# Mutations in a nanobody designed against a DUF1476 domain-containing protein

Target, a DUF1476 domain-containing protein from Alphaproteobacteria: MRSGFVEREEAIEKKFQHDNEIQFKVIARRNRLFGYWAGEQLELQGTELESYAAKIVNHTIRNPTELSLVEKVFDDFQENDVPFTKHQIGKQLLYFQNDAQKEIKAGIAI

Starting nanobody (VHH): QVQLQESGGGLVQAGGSLRLSCAASGSISDIDIVGWYRQAPGKQREFVAISYGERTFYAGSVKGRFTISRDNAKNTVYLQMNSLEPEDTAVYYCNVDKGRGSYWGQGTQVTVSA

Computed backbone of the complex, before any changes:
């Protein structure tokens, strides 16, 4: 006979799995949209924009911290005379995270 | 606009295997988020698997039994389902997030009999 402690542990694990799935998709969508945004500031279009966004996504897979992502984009902006500070770039990343959270929560309920 | 068409569903005995396919009308690249969801009768749609770049993420109930993969040259996403259980019975939906949009297929029925 399963105890109430075991049932509570299983419920906590299921909620943790669900929360992790949401966070995984939120972070993935955030990074993709952020990459497109950054590439647009670099005045990239078409296949060059797609290639830059892919580079940003692949960077985040290998270096998953937000600081590392912001620094990568900052360095690219500096090299191309795009006058964003790290703080401004970080605010854009936060914007896309918040936007992705709203979209993913609304979409998953269906 | 990306159109998605699932195939490969059907009736299978418990312990069996199926491979679902999802053909996309446009190109799929590593930055596109691809995934599988499922909906059993009377239940909400639930997450099964997601692929993003080289990363994958699975629902706990299917981890070790299901494998998501993609063939970008064929613009196709796959779900290999092994060791199927009656609780896996559902309509399975393909999802692709590409560009700024999110696209869904019409679903394919998977039925697992005891």
């Amino acid at each position: 006979m399963r105890s109430g402690f075991v049932e509570r542990e299983e419920a906590i694990e299921k909620k943790f799995q669900h929360d992790n799935e949401i966070q995984f998709k939120v972070i993935a969508r955030r990074n993709r949209l952020f990459g497109y945004w950054a590439g647009e500031q670099l005045e990239l279009q078409g296949t060059e924009l797609e290639s830059y966004a892919a580079k940003i996504v692949n960077h985040t897979i290998r270096n998953p911290t937000e600081l590392s992502l912001v620094e990568k984009v900052f360095d690219d902006f500096q090299e191309n005379d795009v006058p964003f500070t790290k703080h401004q770039i970080g605010k854009q990343l936060l914007y896309f995270q918040n936007d992705a959270q709203k979209e993913i929560k609304a979409g998953i309920a269906i | 606009q990306v159109q998605l068409q699932e195939s490969g569903g059907g009736l299978v005995q418990a312990g069996g295997s199926l491979r679902l396919s999802c053909a996309a009308s446009g190109s799929i690249s590593d930055i596109d988020i691809v995934g599988w969801y499922r909906q059993a009768p009377g239940k909400q749609r639930e997450f099964v698997a997601i692929s993003y770049g080289e990363r994958t993420f699975y629902a706990g109930s299917v981890k070790g039994r299901f494998t998501i993969s993609r063939d970008n040259a064929k613009n196709t996403v796959y779900l290999q389902m092994n060791s199927l259980e009656p609780e896996d019975t559902a309509v399975y939906y393909c999802n692709v997030d590409k560009g700024r949009g999110s696209y869904w297929g019409q679903g394919t029925q998977v039925t697992v009999s005891a």

The site is largely helical. On the target, Phe24, Ala28, Val57 and Ile61 offer a hydrophobic surface, bordered by acidic Glu21 and basic Lys25, Arg29 and Arg32. The starting nanobody meets it with all three CDRs and part of its framework. Numbering is sequential along each chain, with no antibody scheme applied.

All structures and changes in binding described here are computed, and none has been checked by measurement. Each mutant is built on and compared with the baseline, the best design so far, initially the starting nanobody.

## 1. R55S + F57D

This mutant is predicted to bind worse and has no reliable pose. In the baseline's CDR2, Arg55 rests on target Phe24 and Ile61, and Phe57 on target Asn20, Glu21 and Phe24. The smaller replacements probably cover less of this surface, and Asp57 may be repelled by target Glu21.

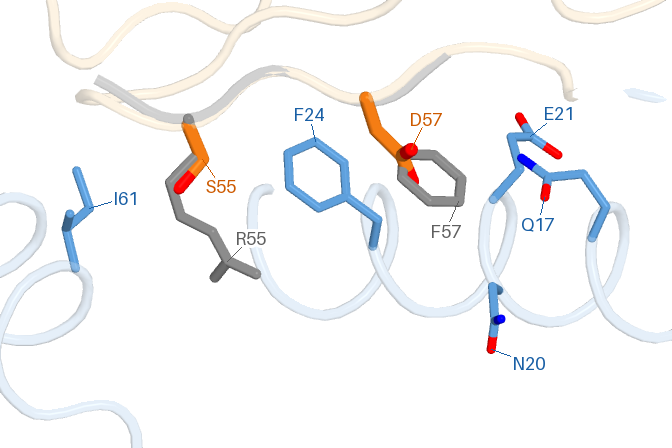
R55S + F57D laid onto the baseline pose near target Glu21, Phe24 and Ile61, with old side chains gray, new ones orange and target residues blue. In every panel, a dashed line is a polar contact in that particular model; the text counts only contacts that most of the models share.

## 2. R55I + D97L

The mutant ranks far worse and cannot be placed with confidence. Asp97 in CDR3 forms a salt bridge with target Arg29, which leucine cannot reproduce. That loss is a plausible cause, although position 55 changes too.

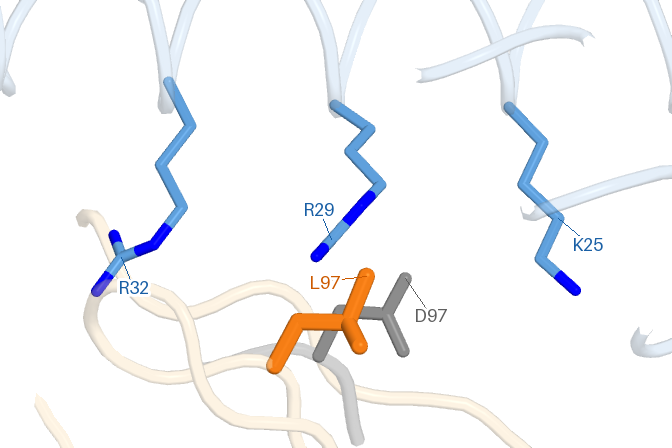
D97L with target Lys25, Arg29 and Arg32.

## 3. R55Y + N95K

Together these mutations are expected to hurt greatly, and the pose is uncertain. Asn95 in CDR3 hydrogen-bonds to target Lys25, so a lysine here would probably bring two positive charges together. The effect of the bulky Tyr55 ring cannot be separated out.

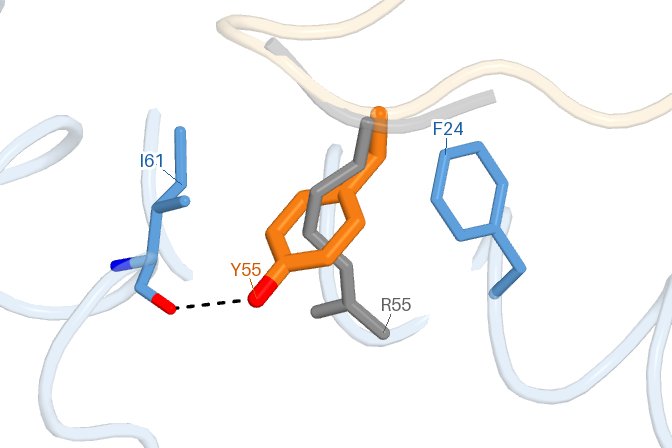
R55Y with target Phe24 and Ile61.

## 4. Y52D + R55T

A weaker binder is expected, with no dependable pose. Tyr52 in CDR2 lies against target Phe24, Ala28 and Val57 and hydrogen-bonds to the Ala28 backbone. A short, charged aspartate seems ill suited to this hydrophobic patch, and Thr55 has less reach than arginine.

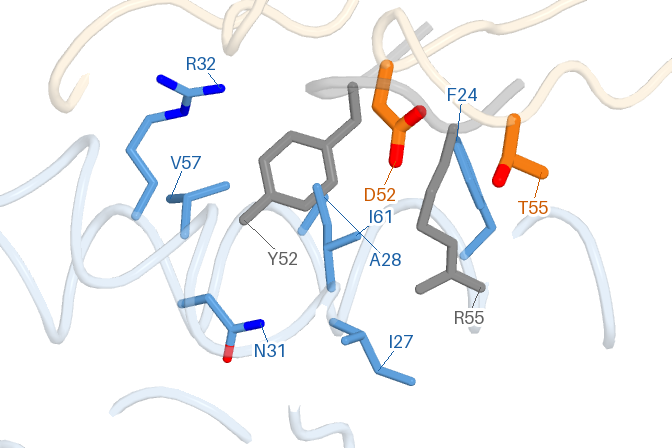
Y52D + R55T with target Phe24, Ala28, Val57 and Ile61.

## 5. I33F + K98D

The modelled interaction gets much weaker, and no convincing pose emerges. Ile33 in CDR1 fits against target Ala28 and Arg29, where a phenyl ring may be too large. Lys98 in CDR3 only grazes target Arg32, and any benefit of reversing its charge is not apparent in this pair.

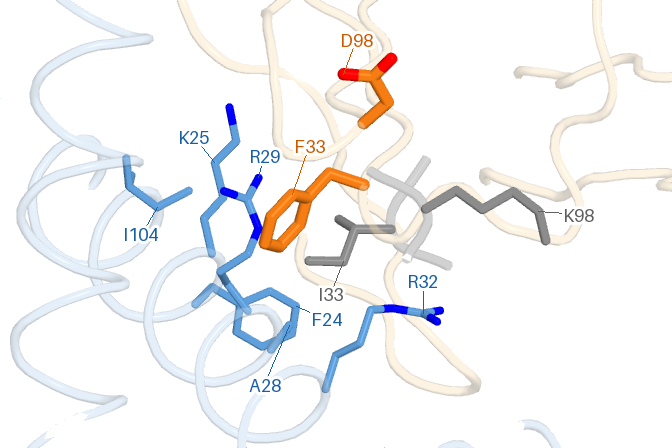
I33F + K98D with target Ala28, Arg29 and Arg32.

## 6. I31N + R100V

This pair ranks far worse, again without a trustworthy pose. Ile31 in CDR1 nestles among target Arg32, Tyr36, Ala53, Ala54 and Val57, a mostly nonpolar setting that probably suits asparagine poorly. Valine also removes the charge of CDR3 Arg100, which lies loosely near target Glu40.

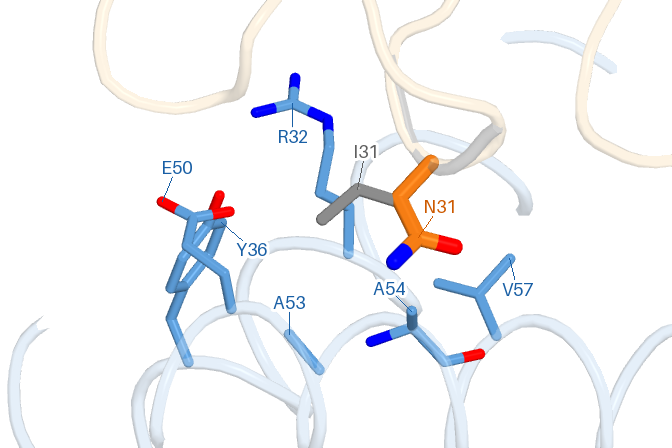
I31N laid onto the baseline pose near target Arg32, Tyr36, Ala54 and Val57.

## 7. R55M + Y58W

Predicted binding is essentially unchanged, and the baseline stays. Met55 touches target Phe24 and Ile61 just as arginine does, suggesting that this CDR2 position does not need a charge. Neither tyrosine nor tryptophan at 58 makes a lasting contact.

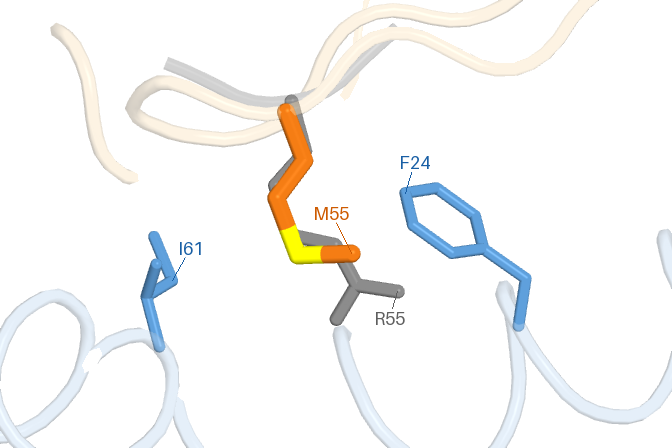
R55M with target Phe24 and Ile61.

## 8. F57K + S102L

The mutant is predicted to bind better and becomes the baseline. Lys57 keeps the contact with target Phe24 but gives up those with Asn20 and Glu21. In CDR3, Ser102 only brushes target Arg29, whereas Leu102 reaches target Glu103. Framework Arg45 also gains packing and a backbone hydrogen bond with target Ile108. Closer engagement of the target's last helix may explain the gain, though neither mutation is tested alone.

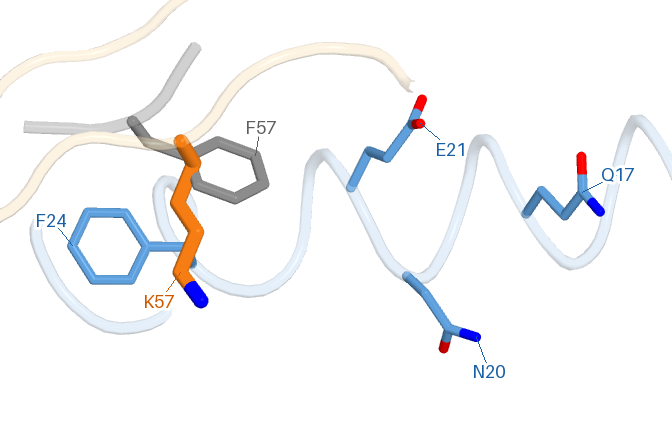
F57K with target Asn20, Glu21 and Phe24.

## 9. K98Y + G101D

These CDR3 mutations are expected to hurt. Tyr98, like lysine, scarcely meets target Arg32, and Asp101 loses glycine's light touch on target Arg29 without forming a salt bridge. The Asn95 hydrogen bond to target Lys25 and the Leu102 contact with target Glu103 both disappear, which suggests a disturbed loop.

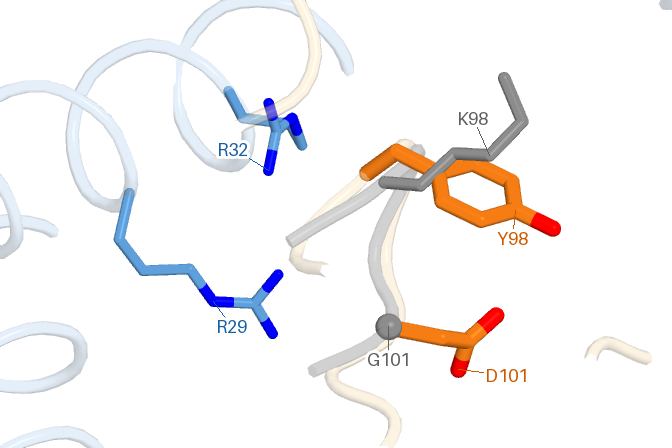
K98Y + G101D with target Arg29 and Arg32.

## 10. R55I + K98Y

The modelled interaction gets stronger, and both mutations are carried forward. In the baseline, Arg55 touches target Phe24 and hydrogen-bonds to the Ile61 backbone; Ile55 trades that bond for hydrophobic contact with both residues. Tyr98 remains peripheral, but nearby Gly99 gains a backbone hydrogen bond to target Arg32, and Leu102 now meets target Arg29. Since both mutations are tolerated here, their earlier partners, D97L and G101D, become the likelier causes of the losses in mutants 2 and 9.

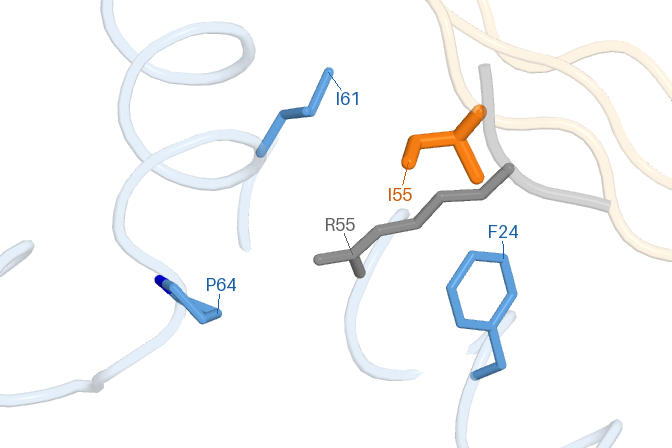
R55I with target Phe24, Ile61 and Pro64.

## 11. D30S + L102M

This mutant ranks far better and is the new baseline. Met102 keeps leucine's contacts with target Arg29 and Glu103 and extends to Ile104, perhaps because its unbranched chain reaches farther. Position 30 in CDR1 has no stable contact before or after, so the contacts point to methionine, but an indirect effect of removing the aspartate remains possible.

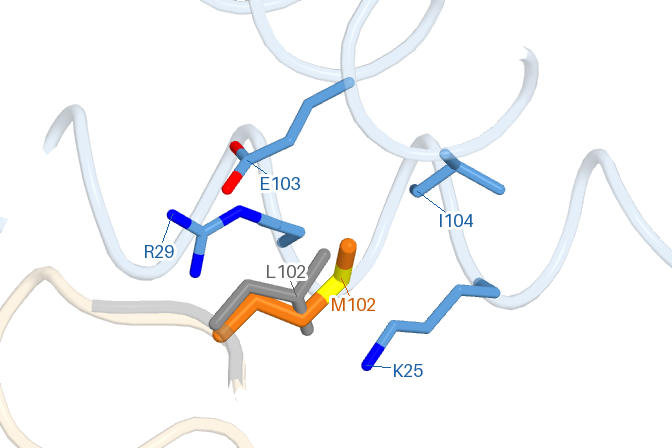
L102M with target Lys25, Arg29, Glu103 and Ile104.

## 12. Y58L + R100G

A much weaker binder is expected. In this baseline, Arg100 forms a salt bridge with target Glu40, lies against Tyr36 and makes a backbone hydrogen bond to Arg29; Gly100 retains only a faint contact with Arg29. The pose shifts, and framework Gln39 and Arg45 lose contacts with target Ile110 and Ile108, respectively. Tyr58 only skims target Glu21, so losing the arginine probably matters more than introducing Leu58.

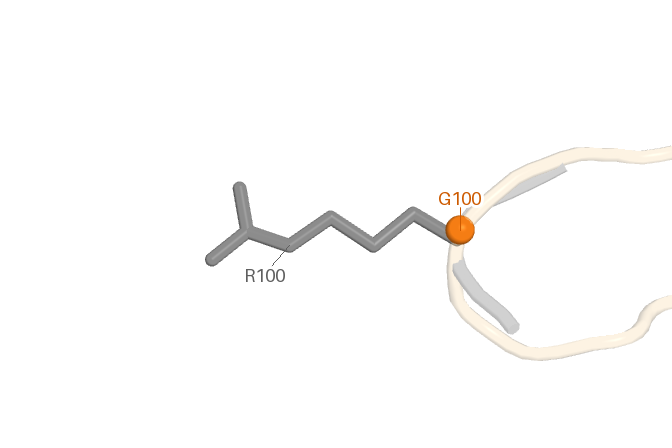
R100G with the old binder laid onto the new pose, where no target residue is close enough to be drawn.

## 13. K57P + M102S

The mutant is predicted to bind far worse. Pro57 still touches target Phe24, but Ser102 loses methionine's contacts with target Glu103 and Ile104 and hardly reaches Arg29. This fits a need for a long nonpolar side chain at 102. Proline may also distort CDR2, as Tyr52 and Glu54 both let go of target Ile61.

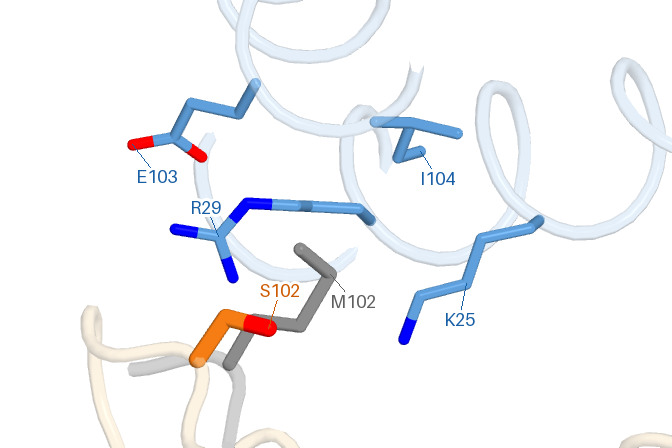
M102S with target Lys25, Arg29, Glu103 and Ile104.

## 14. I50D + E54D

These CDR2 mutations rank far worse. Ile50 rests on target Lys25; Asp50 forms a salt bridge with it and touches Phe24, but also sits close to the like charge of target Glu21. Repulsion and the cost of burying a carboxylate may outweigh the new bridge. The shorter Asp54 also loses glutamate's contact with target Ile61.

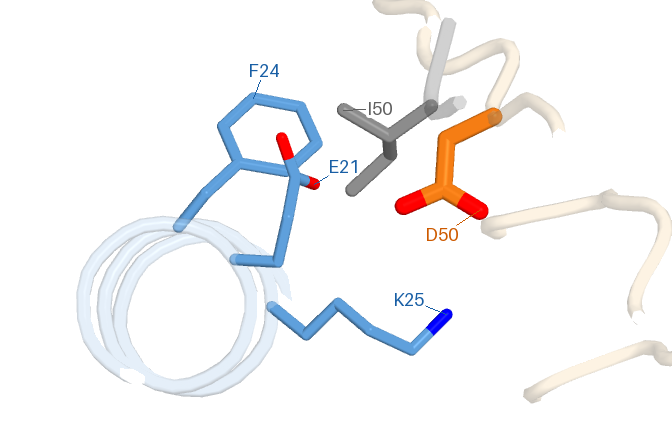
I50D with target Glu21, Phe24 and Lys25.

## 15. D32E + Y58R

The modelled interaction gets weaker. The nanobody's Asp32 in CDR1 forms a salt bridge with target Arg32, whereas Glu32 merely leans on it, and neighboring Ile31 loses its backbone hydrogen bond to the same arginine. The extra methylene probably misplaces the carboxylate. Arg58, like tyrosine, makes only marginal contact with target Glu21.

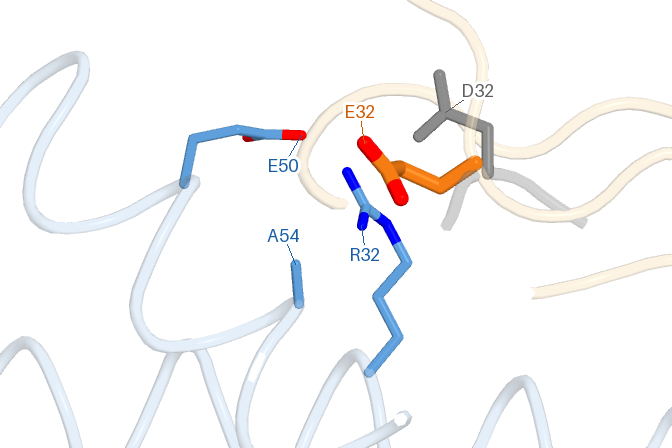
D32E with target Arg32, Glu50 and Ala54.

## 16. G53K + A59G

This CDR2 pair is expected to hurt substantially. Lys53 exchanges glycine's slight contact with target Ile61 for an equally slight one with Asn58, and position 59 stays at the edge of target Glu21. These contacts explain little, but the neighbors suggest a change in loop shape: Tyr52 leaves target Ala28, Glu54 leaves target Ile61, and Gly60 loses its backbone hydrogen bond to target Glu21.

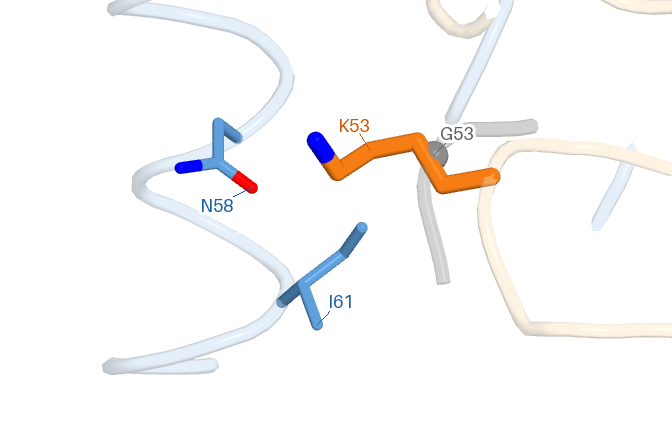
G53K with target Asn58 and Ile61.

## 17. G101D + M102A

Predicted binding is far worse. Asp101 loses the backbone hydrogen bond that glycine makes to target Arg29, and Ala102 keeps none of methionine's contacts with target Arg29, Glu103 and Ile104. The pose shifts, breaking framework hydrogen bonds to target Ile108 and Ile110. Both mutations plausibly contribute, in line with mutants 9 and 13.

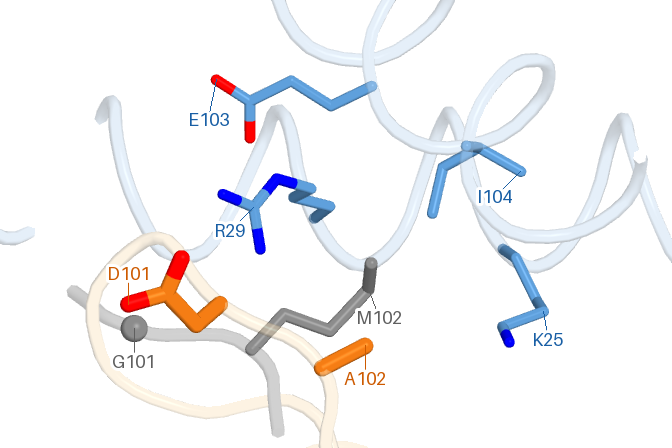
G101D + M102A with target Lys25, Arg29, Glu103 and Ile104.

## 18. I55L + A59L

The mutant ranks worse. Leu55 contacts target Ile61 as isoleucine does, and Leu59 comes no more into play against target Glu21 than alanine. Glu54 loses its contact with target Ile61, hinting at a small CDR2 rearrangement, but the contacts do not clearly explain the result.

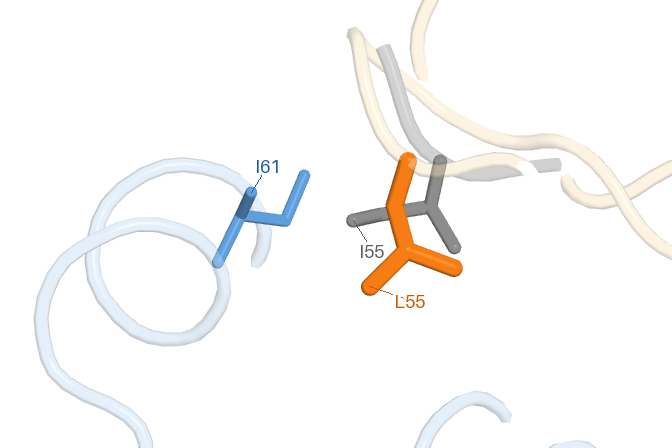
I55L with target Ile61.

## Final design

The best design overall is mutant 11: QVQLQESGGGLVQAGGSLRLSCAASGSISSIDIVGWYRQAPGKQREFVAISYGEITKYAGSVKGRFTISRDNAKNTVYLQMNSLEPEDTAVYYCNVDYGRGMYWGQGTQVTVSA

It differs from the start by D30S + R55I + F57K + K98Y + S102M, is predicted to bind far better, and has a confidently modelled interface.

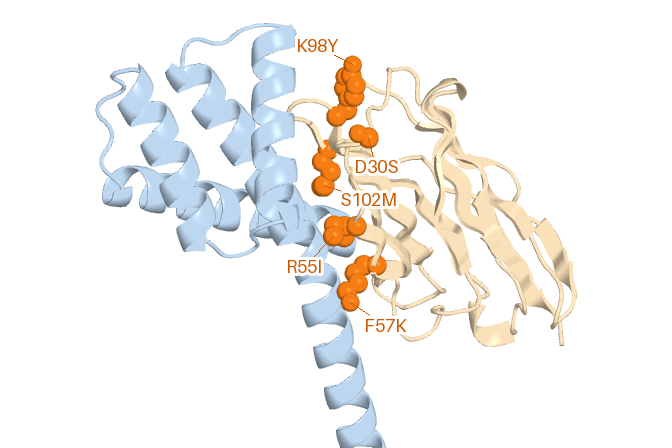
The final complex, with the target pale blue, the nanobody pale orange and the side chains that differ from the start as orange spheres.

## What the predictions favor

Every mutant changes two residues, so preferences at single positions are inferences. The best supported is a long nonpolar side chain at CDR3 position 102, ideally methionine, reaching target Arg29, Glu103 and Ile104. The predictions also favor a polar network around the target's basic residues: Asn95 to Lys25, Asp97 to Lys25 and Arg29, the Gly101 backbone to Arg29, and Asp32 and the Gly99 backbone to Arg32. The nanobody's Arg100 complements target Glu40 and Tyr36.

The hydrophobic surface appears to suit Ile31 and Ile33 in CDR1, against target Ala54 and Ala28, and Tyr52 and Ile55 in CDR2, around target Ile61. The nanobody's Ile50 and Lys57 rest on target Lys25 and Phe24, respectively, while framework Gln39 and Arg45 hold the target's C-terminal end.

The predictions argue against acidic residues at nanobody positions 50, 52, 57 and 101, lysine at 95, leucine at 97, a polar residue at 31, a bulky ring at 33, and small residues at 100 or 102. They also favor keeping Gly53 and the short side chain of Asp32. An opposite charge nearby does not seem sufficient on this target: it must also have the right reach, leave the loop shape intact and stay clear of like charges.